The target is an exosome protein from a Nitrososphaerota archaeon, and the sequence used here may be just one domain of it.

Target sequence: MAGNEIQSVEVSFFVHATEDESRLVRAVSSFFSLSEPEVEALEGHFGNRISHVTFRVTREGAARLFSRIVALLSGEETVAILGDRGRNIDERGALYLRFSKQELLAGRLVLAENDPVRLKLKPRGYLKGDPATFYAARLGRHPH

The site is largely helical. One stretch runs from the target's Val70 to Arg85 and includes a short loop at Leu73 and Ser74. The other runs from Ala132 to Gly140 and continues into a loop at Arg141, His142 and Pro143.

The binder is a nanobody, numbered sequentially along its chain rather than by an antibody scheme. Every structure and binding outcome below is a model's prediction, and none comes from an experiment.

Starting nanobody: EVQLVESGGGLVQAGGSLRLSCVASGIMSDKTLYAWYRQPPGNERDWVATIVGNLKYYADSVKGRFTVSRDNAKNTLYLQMNSLEPEDTATYYCWDKDRAIWGQGTLVTVSS

In silico complex, binder last:
């Protein structure tokens, strides 16, 4: 119910050469109950290896993930997300959330800006009116 | 253990006004989300308004007619309802997101 208006969630992050890819993938996958990721090998400015890991969730799985995120976000985090709408909500109504990789390895969901695990949430269909109002109504919902 | 208690409901004619109060037995914070919901008879609980920090958001059906506010000194959340319509008839609940608690509700009946 609370998340049925979310079409998809994309969970992505970078893995740098000094980091343990398998450990990060496992931690993120386990935390968000995700299936197999897509992994793209990239090359940085100085030729260093970087992996871009992406999980995609749609339909009922996206709704459940959104509901879980809403339940885990504090009021203070919700204020921060809605207060910086230009950074967190795009013109098409997608919501961007950014969480600490290190805190996720520790089993905690904490907002972060630097080198985050990024979630891109897409609403179902075209949003009428102000996207911020759409998310204000839903980020404060009582979870199942 | 914090509790929320709504009050101010009653019977009012269409076009009238009511002010609902939600008193918390603990400290209210500018750093959490508080909301009003309403449950029309025989229907599900619908979102009405949210106050989070200095931000206020309203459902389209009440925008321009309802105003949410908070008085931290009194640990009270308010919903000022103007230009009431029969479709506003419902039990109104306040919600504290961080504590995950509802009040017991206050009934508003708007007659035509």
């Amino acid at each position: 119910m609370a998340g049925n208006e979310i079409q998809s969630v994309e969970v992505s992050f970078f893995v740098h050469a000094t980091e343990d890819e398998s450990r990060l993938v496992r931690a993120v996958s386990s935390f968000f109950s995700l299936s197999e990721p897509e992994v793209e090998a990239l090359e940085g400015h100085f030729g260093n290896r970087i992996s871009h890991v992406t999980f995609r969730v749609t339909r009922e799985g996206a709704a459940r993930l959104f509901s879980r995120i809403v339940a885990l976000l504090s009021g203070e985090e919700t204020v921060a997300i809605l207060g910086d709408r230009g950074r967190n909500i795009d013109e098409r109504g997608a919501l961007y959330l950014r969480f600490s990789k290190q805190e996720l390895l520790a089993g905690r969901l904490v907002l972060a800006e630097n080198d985050p695990v990024r979630l891109k949430l897409k609403p179902r269909g075209y949003l009428k009116g102000d996207p911020a109002t759409f998310y204000a109504a839903r980020l404060g919902r009582h979870p199942h | 253990e914090v509790q929320l208690v709504e009050s101010g409901g009653g019977l009012v004619q269409a076009g009238g006004s009511l002010r609902l109060s939600c008193v918390a037995s603990g400290i209210m914070s500018d750093k959490t989300l508080y909301a009003w919901y309403r449950q029309p008879p025989g229907n599900e609980r619908d979102w009405v308004a949210t106050i989070v920090g200095n931000l206020k958001y309203y459902a389209d059906s009440v925008k321009g007619r309802f105003t949410v506010s908070r008085d931290n000194a009194k640990n009270t959340l308010y919903l000022q309802m103007n230009s009431l319509e029969p479709e506003d008839t419902a039990t109104y609940y306040c919600w504290d997101k961080d504590r995950a608690i509802w009040g017991q509700g206050t009934l508003v009946t708007v007659s035509s």

The starting design meets the target through all three CDR loops and the framework residues Trp47 and Trp102. Each variant makes substitutions in the current lead, the best design so far, and is compared with it.

## Positions 33, 55 and 98

What does Leu33→Gly + Leu55→Asp + Asp98→Asn do to the starting design? Computed binding goes down, and the model cannot place the nanobody with confidence. Before, Leu33 in CDR1 rested on the target's Gly140, Leu55 in CDR2 on its Leu82, and Asp98 in CDR3 hydrogen-bonded to its Gly75 backbone. Removing a side chain, putting a charge beside a leucine and neutralizing an acid could each be costly. The starting design remains the current lead.

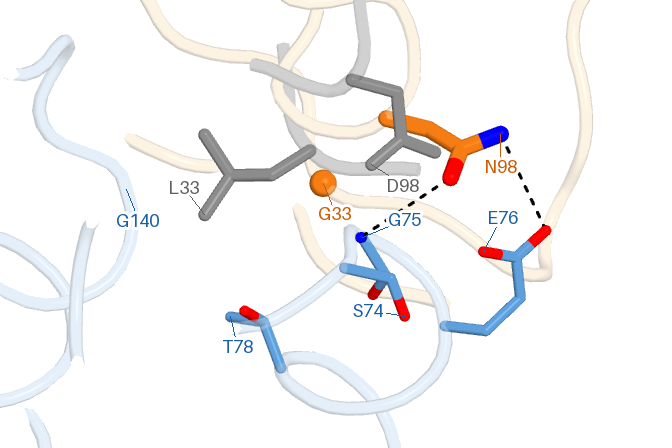
Asp98→Asn and Leu33→Gly near the target's Ser74, Gly75, Glu76, Thr78 and Gly140, with old side chains gray, new ones orange and target residues blue. Dashes in these pictures mark polar contacts in a single prediction; the text follows the consensus of the predictions, so the two can differ.

## Position 55

How does Leu55→Met fare? Computed binding holds about level. Methionine keeps the contact with the target's Leu82 and also reaches Gly83. One nonpolar side chain seems able to stand in for another here, but the substitution is not kept.

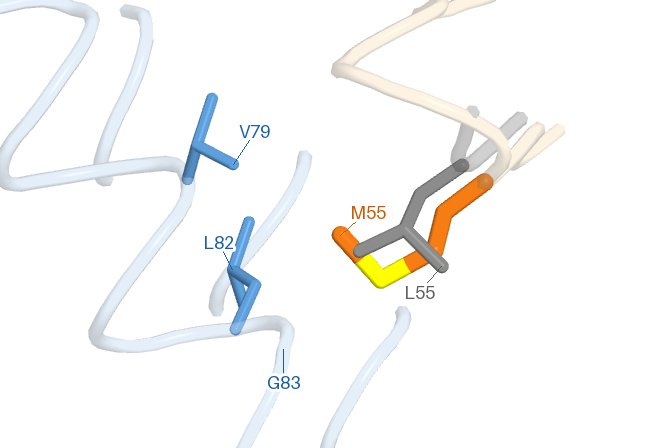
Leu55→Met beside the target's Val79, Leu82 and Gly83.

## Positions 30, 33 and 57

What follows from Asp30→Asn + Leu33→Asn + Tyr57→Phe? Computed binding goes up, and this variant becomes the current lead. In CDR2, Phe57 keeps tyrosine's contacts with the target's Ala132, Thr133 and Ala136 and adds Leu82. Dropping the hydroxyl may suit this mostly nonpolar patch.

In CDR1, position 30 loses its faint touch on the target's Val79, and Asn33 only brushes the surface around Gly140. Elsewhere, the nanobody's Val52 gains contacts with Gly75 and Thr78, while its Lys97 settles against Val70 and loses a hydrogen bond to Leu139. No single substitution can be credited.

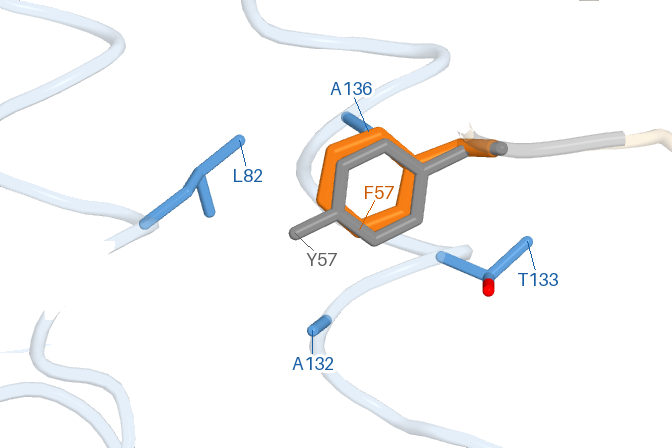
Tyr57→Phe among the target's Leu82, Ala132, Thr133 and Ala136.

## Position 52

What happens with Val52→Ile? Computed binding drops sharply, with no reliable pose. Val52 in CDR2 lies against the target's Gly75, Thr78 and Val79. Isoleucine is just one carbon larger, which suggests there is little spare room against this helix. Valine stays.

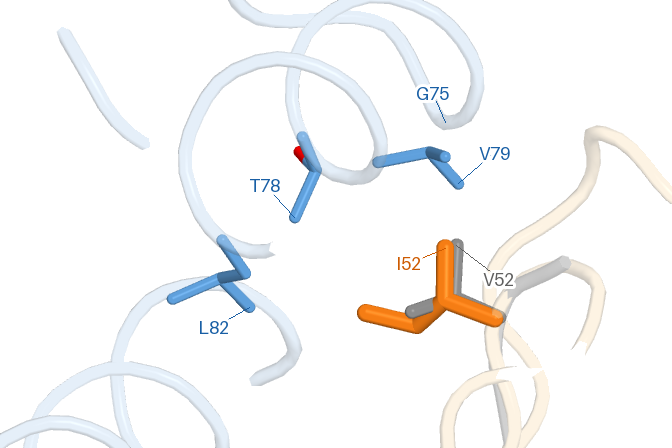
Val52→Ile beside the target's Gly75, Thr78, Val79 and Leu82.

## Positions 53 and 97

And Gly53→Ile + Lys97→Thr? Computed binding goes far down, and the placement becomes uncertain. Gly53 in CDR2 only skimmed the target's Val79. Lys97 in CDR3 hydrogen-bonded to the backbone of the target's Val70 and Leu73 and lay against Val70 and Gly140. Threonine is probably too short to do the same, while isoleucine could crowd or distort CDR2. Either may be responsible, and neither is kept.

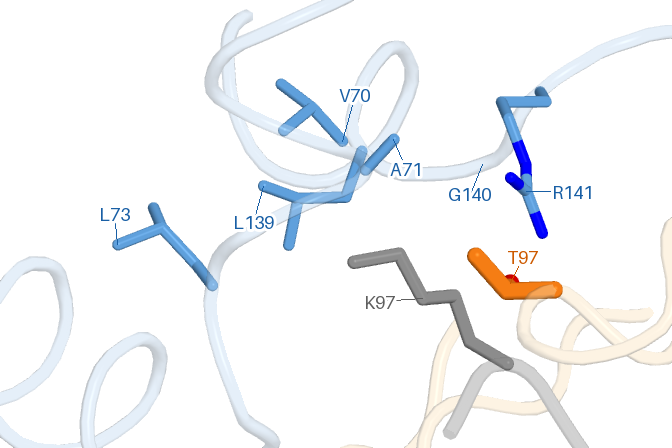
Lys97→Thr near the target's Val70, Leu73, Leu139 and Gly140.

## Tryptophan at position 58

Where does Tyr58→Trp take the design? Computed binding falls steeply, and no dependable pose emerges. Tyr58 in CDR2 only grazed the target's Thr133, so lost contacts do not explain this. The larger ring may disturb the nanobody's own structure. The current lead is unchanged.

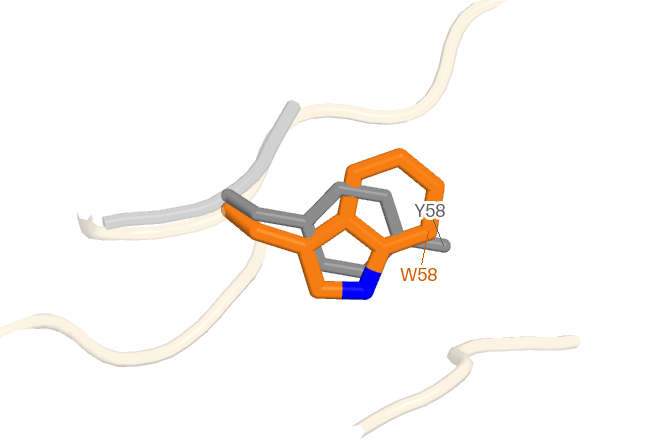
Tyr58→Trp, with no target residue close enough to be drawn.

## Leucine at position 58

What about Tyr58→Leu? Computed binding rises, making this the current lead. Leucine grazes the target's Thr133 just as tyrosine did, and the nanobody's Val52 loses its contact with Thr78. The contacts do not account for the gain, though together with the tryptophan result it hints that less bulk suits this position.

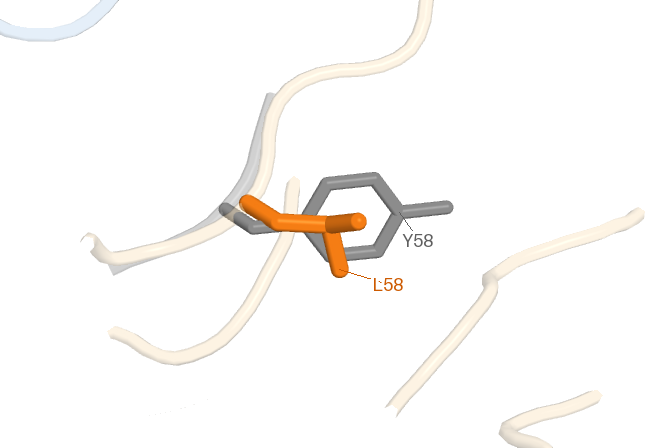
Tyr58→Leu, with no target residue near enough to appear.

## Positions 33 and 50

How does the design respond to Asn33→Asp + Thr50→Ala? Computed binding goes down heavily, leaving no trustworthy pose. Asn33 lightly touched the target's Gly75, Thr78, Leu139 and Gly140, and Thr50 in CDR2 just reached its Ala136. An acid may be unwelcome beside these uncharged residues, or Thr50 may help support the nanobody's binding face. Both substitutions are dropped.

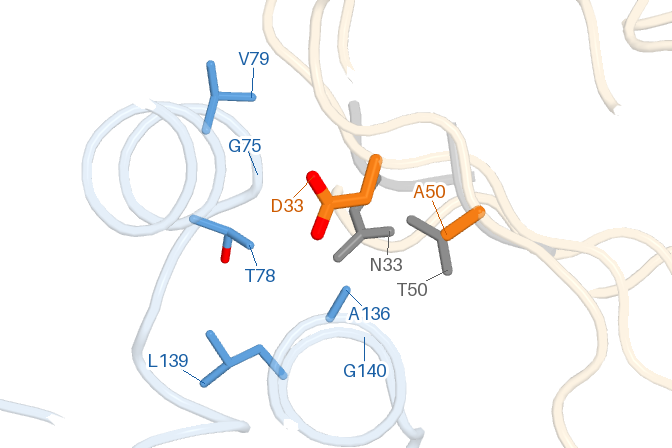
Asn33→Asp and Thr50→Ala near the target's Gly75, Thr78, Ala136, Leu139 and Gly140.

## Positions 31, 33 and 52

What comes of Lys31→Asn + Asn33→Leu + Val52→Ile? There is a large fall in computed binding, and the model settles on no pose. Lys31 in CDR1 lay against the target's Glu76 and shared a backbone-to-backbone hydrogen bond with it. Asn33 made only light contacts, and Val52 met the target's Gly75 and Val79. Isoleucine at 52 was damaging alone and could explain this result too, so little is learned about the other two. The current lead stands.

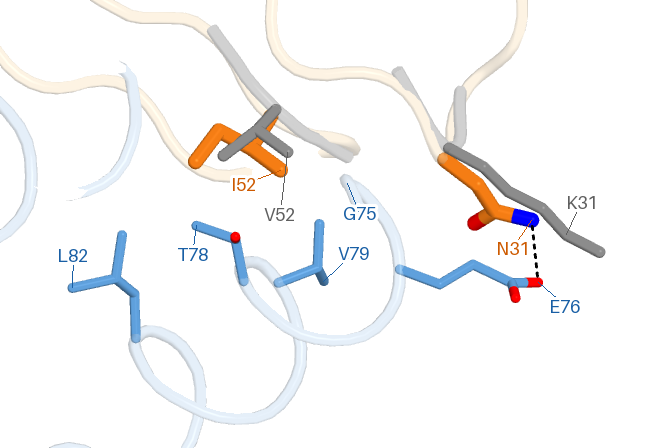
Val52→Ile and Lys31→Asn near the target's Gly75, Glu76, Thr78, Val79 and Leu82.

## Serine at position 98

What is the effect of Asp98→Ser? Computed binding goes down a long way. Aspartate hydrogen-bonded to the backbone of the target's Gly75, whereas serine holds no lasting contact, probably for want of reach and charge. The nanobody gains a few contacts elsewhere, but its Phe57 leaves the target's Thr133 and its Lys97 no longer packs against Val70. Asp98 stays.

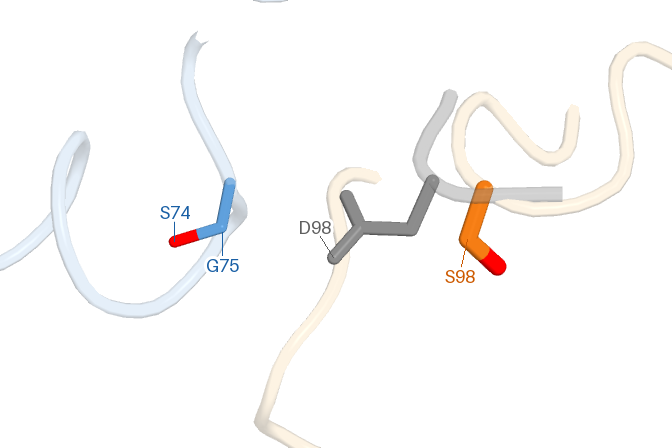
Asp98→Ser beside the target's Ser74 and Gly75.

## Positions 32 and 55

How does Thr32→Ala + Leu55→Met turn out? Computed binding goes up, and both substitutions enter the current lead. Where leucine met only the target's Leu82, Met55 spreads across Val79, Leu82 and Gly83, and the nanobody's Val52 shifts from Val79 to Thr78. Ala32 in CDR1 brushes the target's Gly75, as threonine did. Methionine alone made no clear difference earlier, so the gain could come from alanine, from the pair, or from methionine in its changed surroundings.

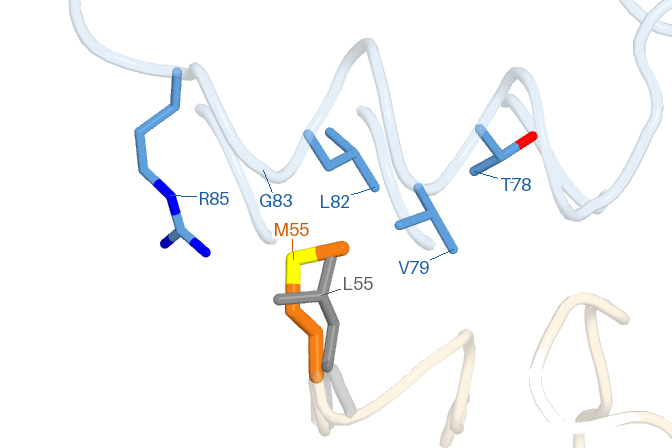
Leu55→Met along the target's Thr78, Val79, Leu82, Gly83 and Arg85.

## Positions 52 and 57

What does Val52→Pro + Phe57→Tyr bring? Computed binding declines. Proline meets the target's Val79 and Leu82 instead of Gly75 and Thr78, while Tyr57 keeps Ala132, Thr133 and Ala136 but loses Leu82. The nanobody's Asn33 gains a hydrogen bond to Thr78, but its Lys31 loses the one to Glu76. Proline may reshape CDR2, or the restored hydroxyl may fit poorly. Neither is carried forward.

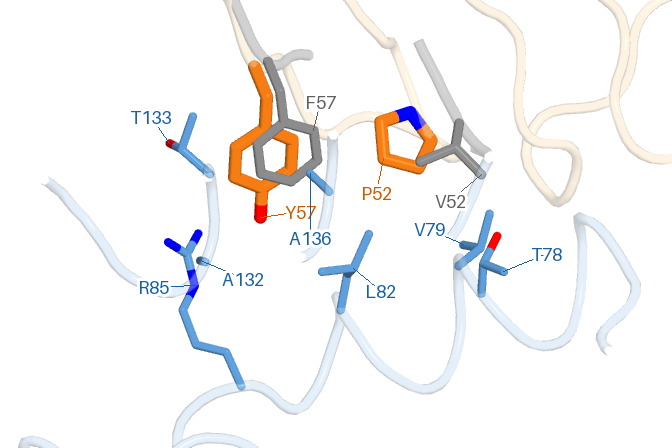
Phe57→Tyr and Val52→Pro near the target's Thr78, Val79, Leu82, Ala132, Thr133 and Ala136.

## Serine at position 55

How does Met55→Ser compare? Computed binding drops markedly. Methionine covered the target's Val79, Leu82 and Gly83, but serine keeps no steady contact, and the nanobody's Tyr37 also slips off His142. A small polar side chain apparently cannot cover this nonpolar patch, so methionine remains.

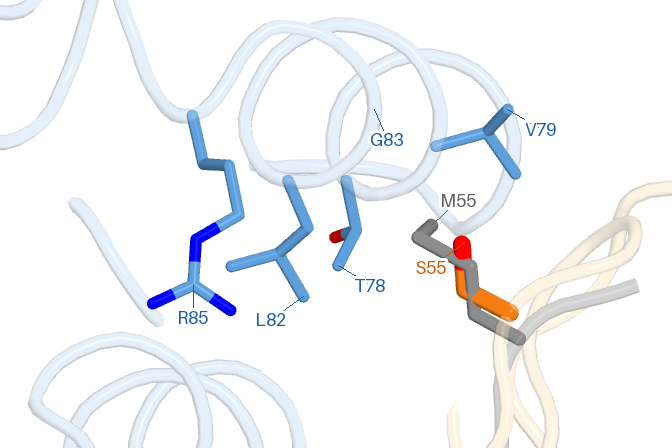
Met55→Ser beside the target's Val79, Leu82 and Gly83.

## Position 57

What happens with Phe57→Val? Down goes computed binding, by a wide margin. The ring spanned the target's Leu82, Ala132, Thr133 and Ala136, whereas valine reaches only Thr133 and Ala137. Other contacts rearrange, with the nanobody's Trp47 leaving Thr133 and its Met55 leaving Val79. Being nonpolar seems insufficient without the size to bridge both helices. Phe57 is retained.

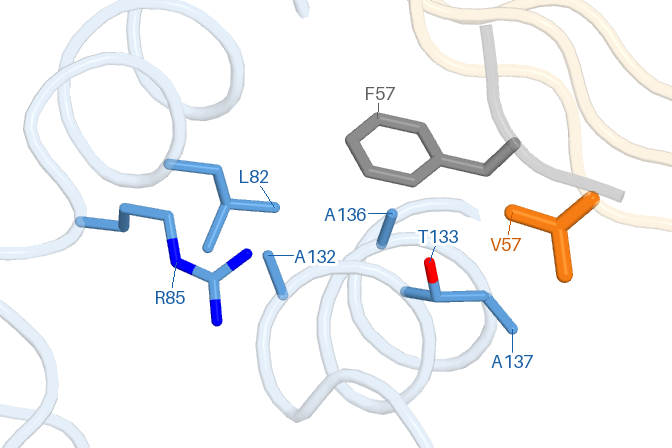
Phe57→Val among the target's Leu82, Ala132, Thr133, Ala136 and Ala137.

## Tyrosine at position 98

What does Asp98→Tyr do? Computed binding goes down sharply, and the model offers no convincing pose. A bulky neutral ring probably cannot reproduce aspartate's hydrogen bond to the target's Gly75 backbone. As with serine, the current lead keeps Asp98.

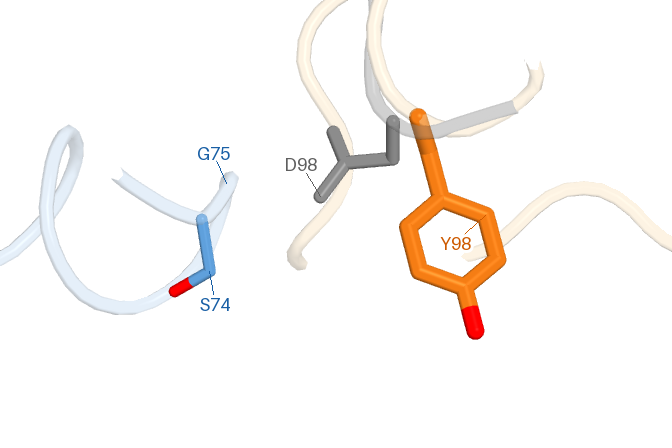
Asp98→Tyr beside the target's Ser74 and Gly75.

## What this target wants

The best design overall carries Asp30→Asn + Thr32→Ala + Leu33→Asn + Leu55→Met + Tyr57→Phe + Tyr58→Leu. Its computed binding is far above that of the start, and its interface is predicted with confidence.

Final nanobody: EVQLVESGGGLVQAGGSLRLSCVASGIMSNKANYAWYRQPPGNERDWVATIVGNMKFLADSVKGRFTVSRDNAKNTLYLQMNSLEPEDTATYYCWDKDRAIWGQGTLVTVSS

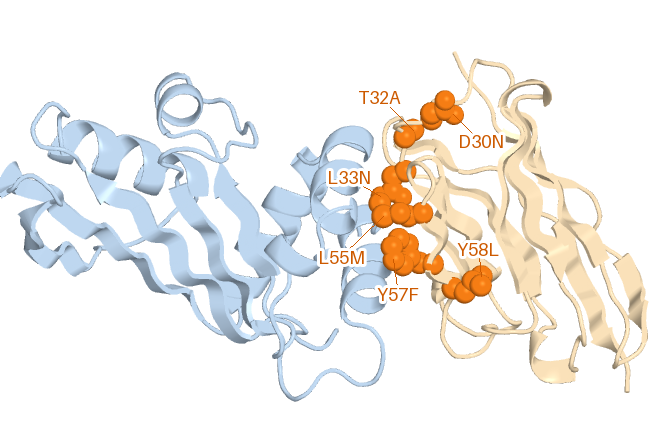
The final complex, with the target pale blue, the nanobody pale orange and side chains that differ from the start as orange spheres.

The predictions favor closely fitted nonpolar side chains in CDR2: valine at 52 against the target's Gly75 and Thr78, methionine or leucine at 55 over Leu82, and phenylalanine at 57 bridging Leu82 and the Ala132 to Ala136 patch. At 58, on the edge of the interface, they prefer leucine to either aromatic tried.

They also favor keeping the hydrogen bonds to the target's backbone, from Asp98 to Gly75, Lys97 to Val70 and Leu73, Lys31 to Glu76, and Trp95 to Gly140. Of these nanobody residues, only Asp98 is tested alone. The nanobody's Tyr37, Trp95 and Trp102 surround the target's His142, and its Trp47 covers Thr133 and Ala137, though none of these aromatics is varied.

The predictions most clearly discourage extra bulk at 52 or 58, a small polar residue at 55, a short side chain at 57, and replacing the aspartate at 98.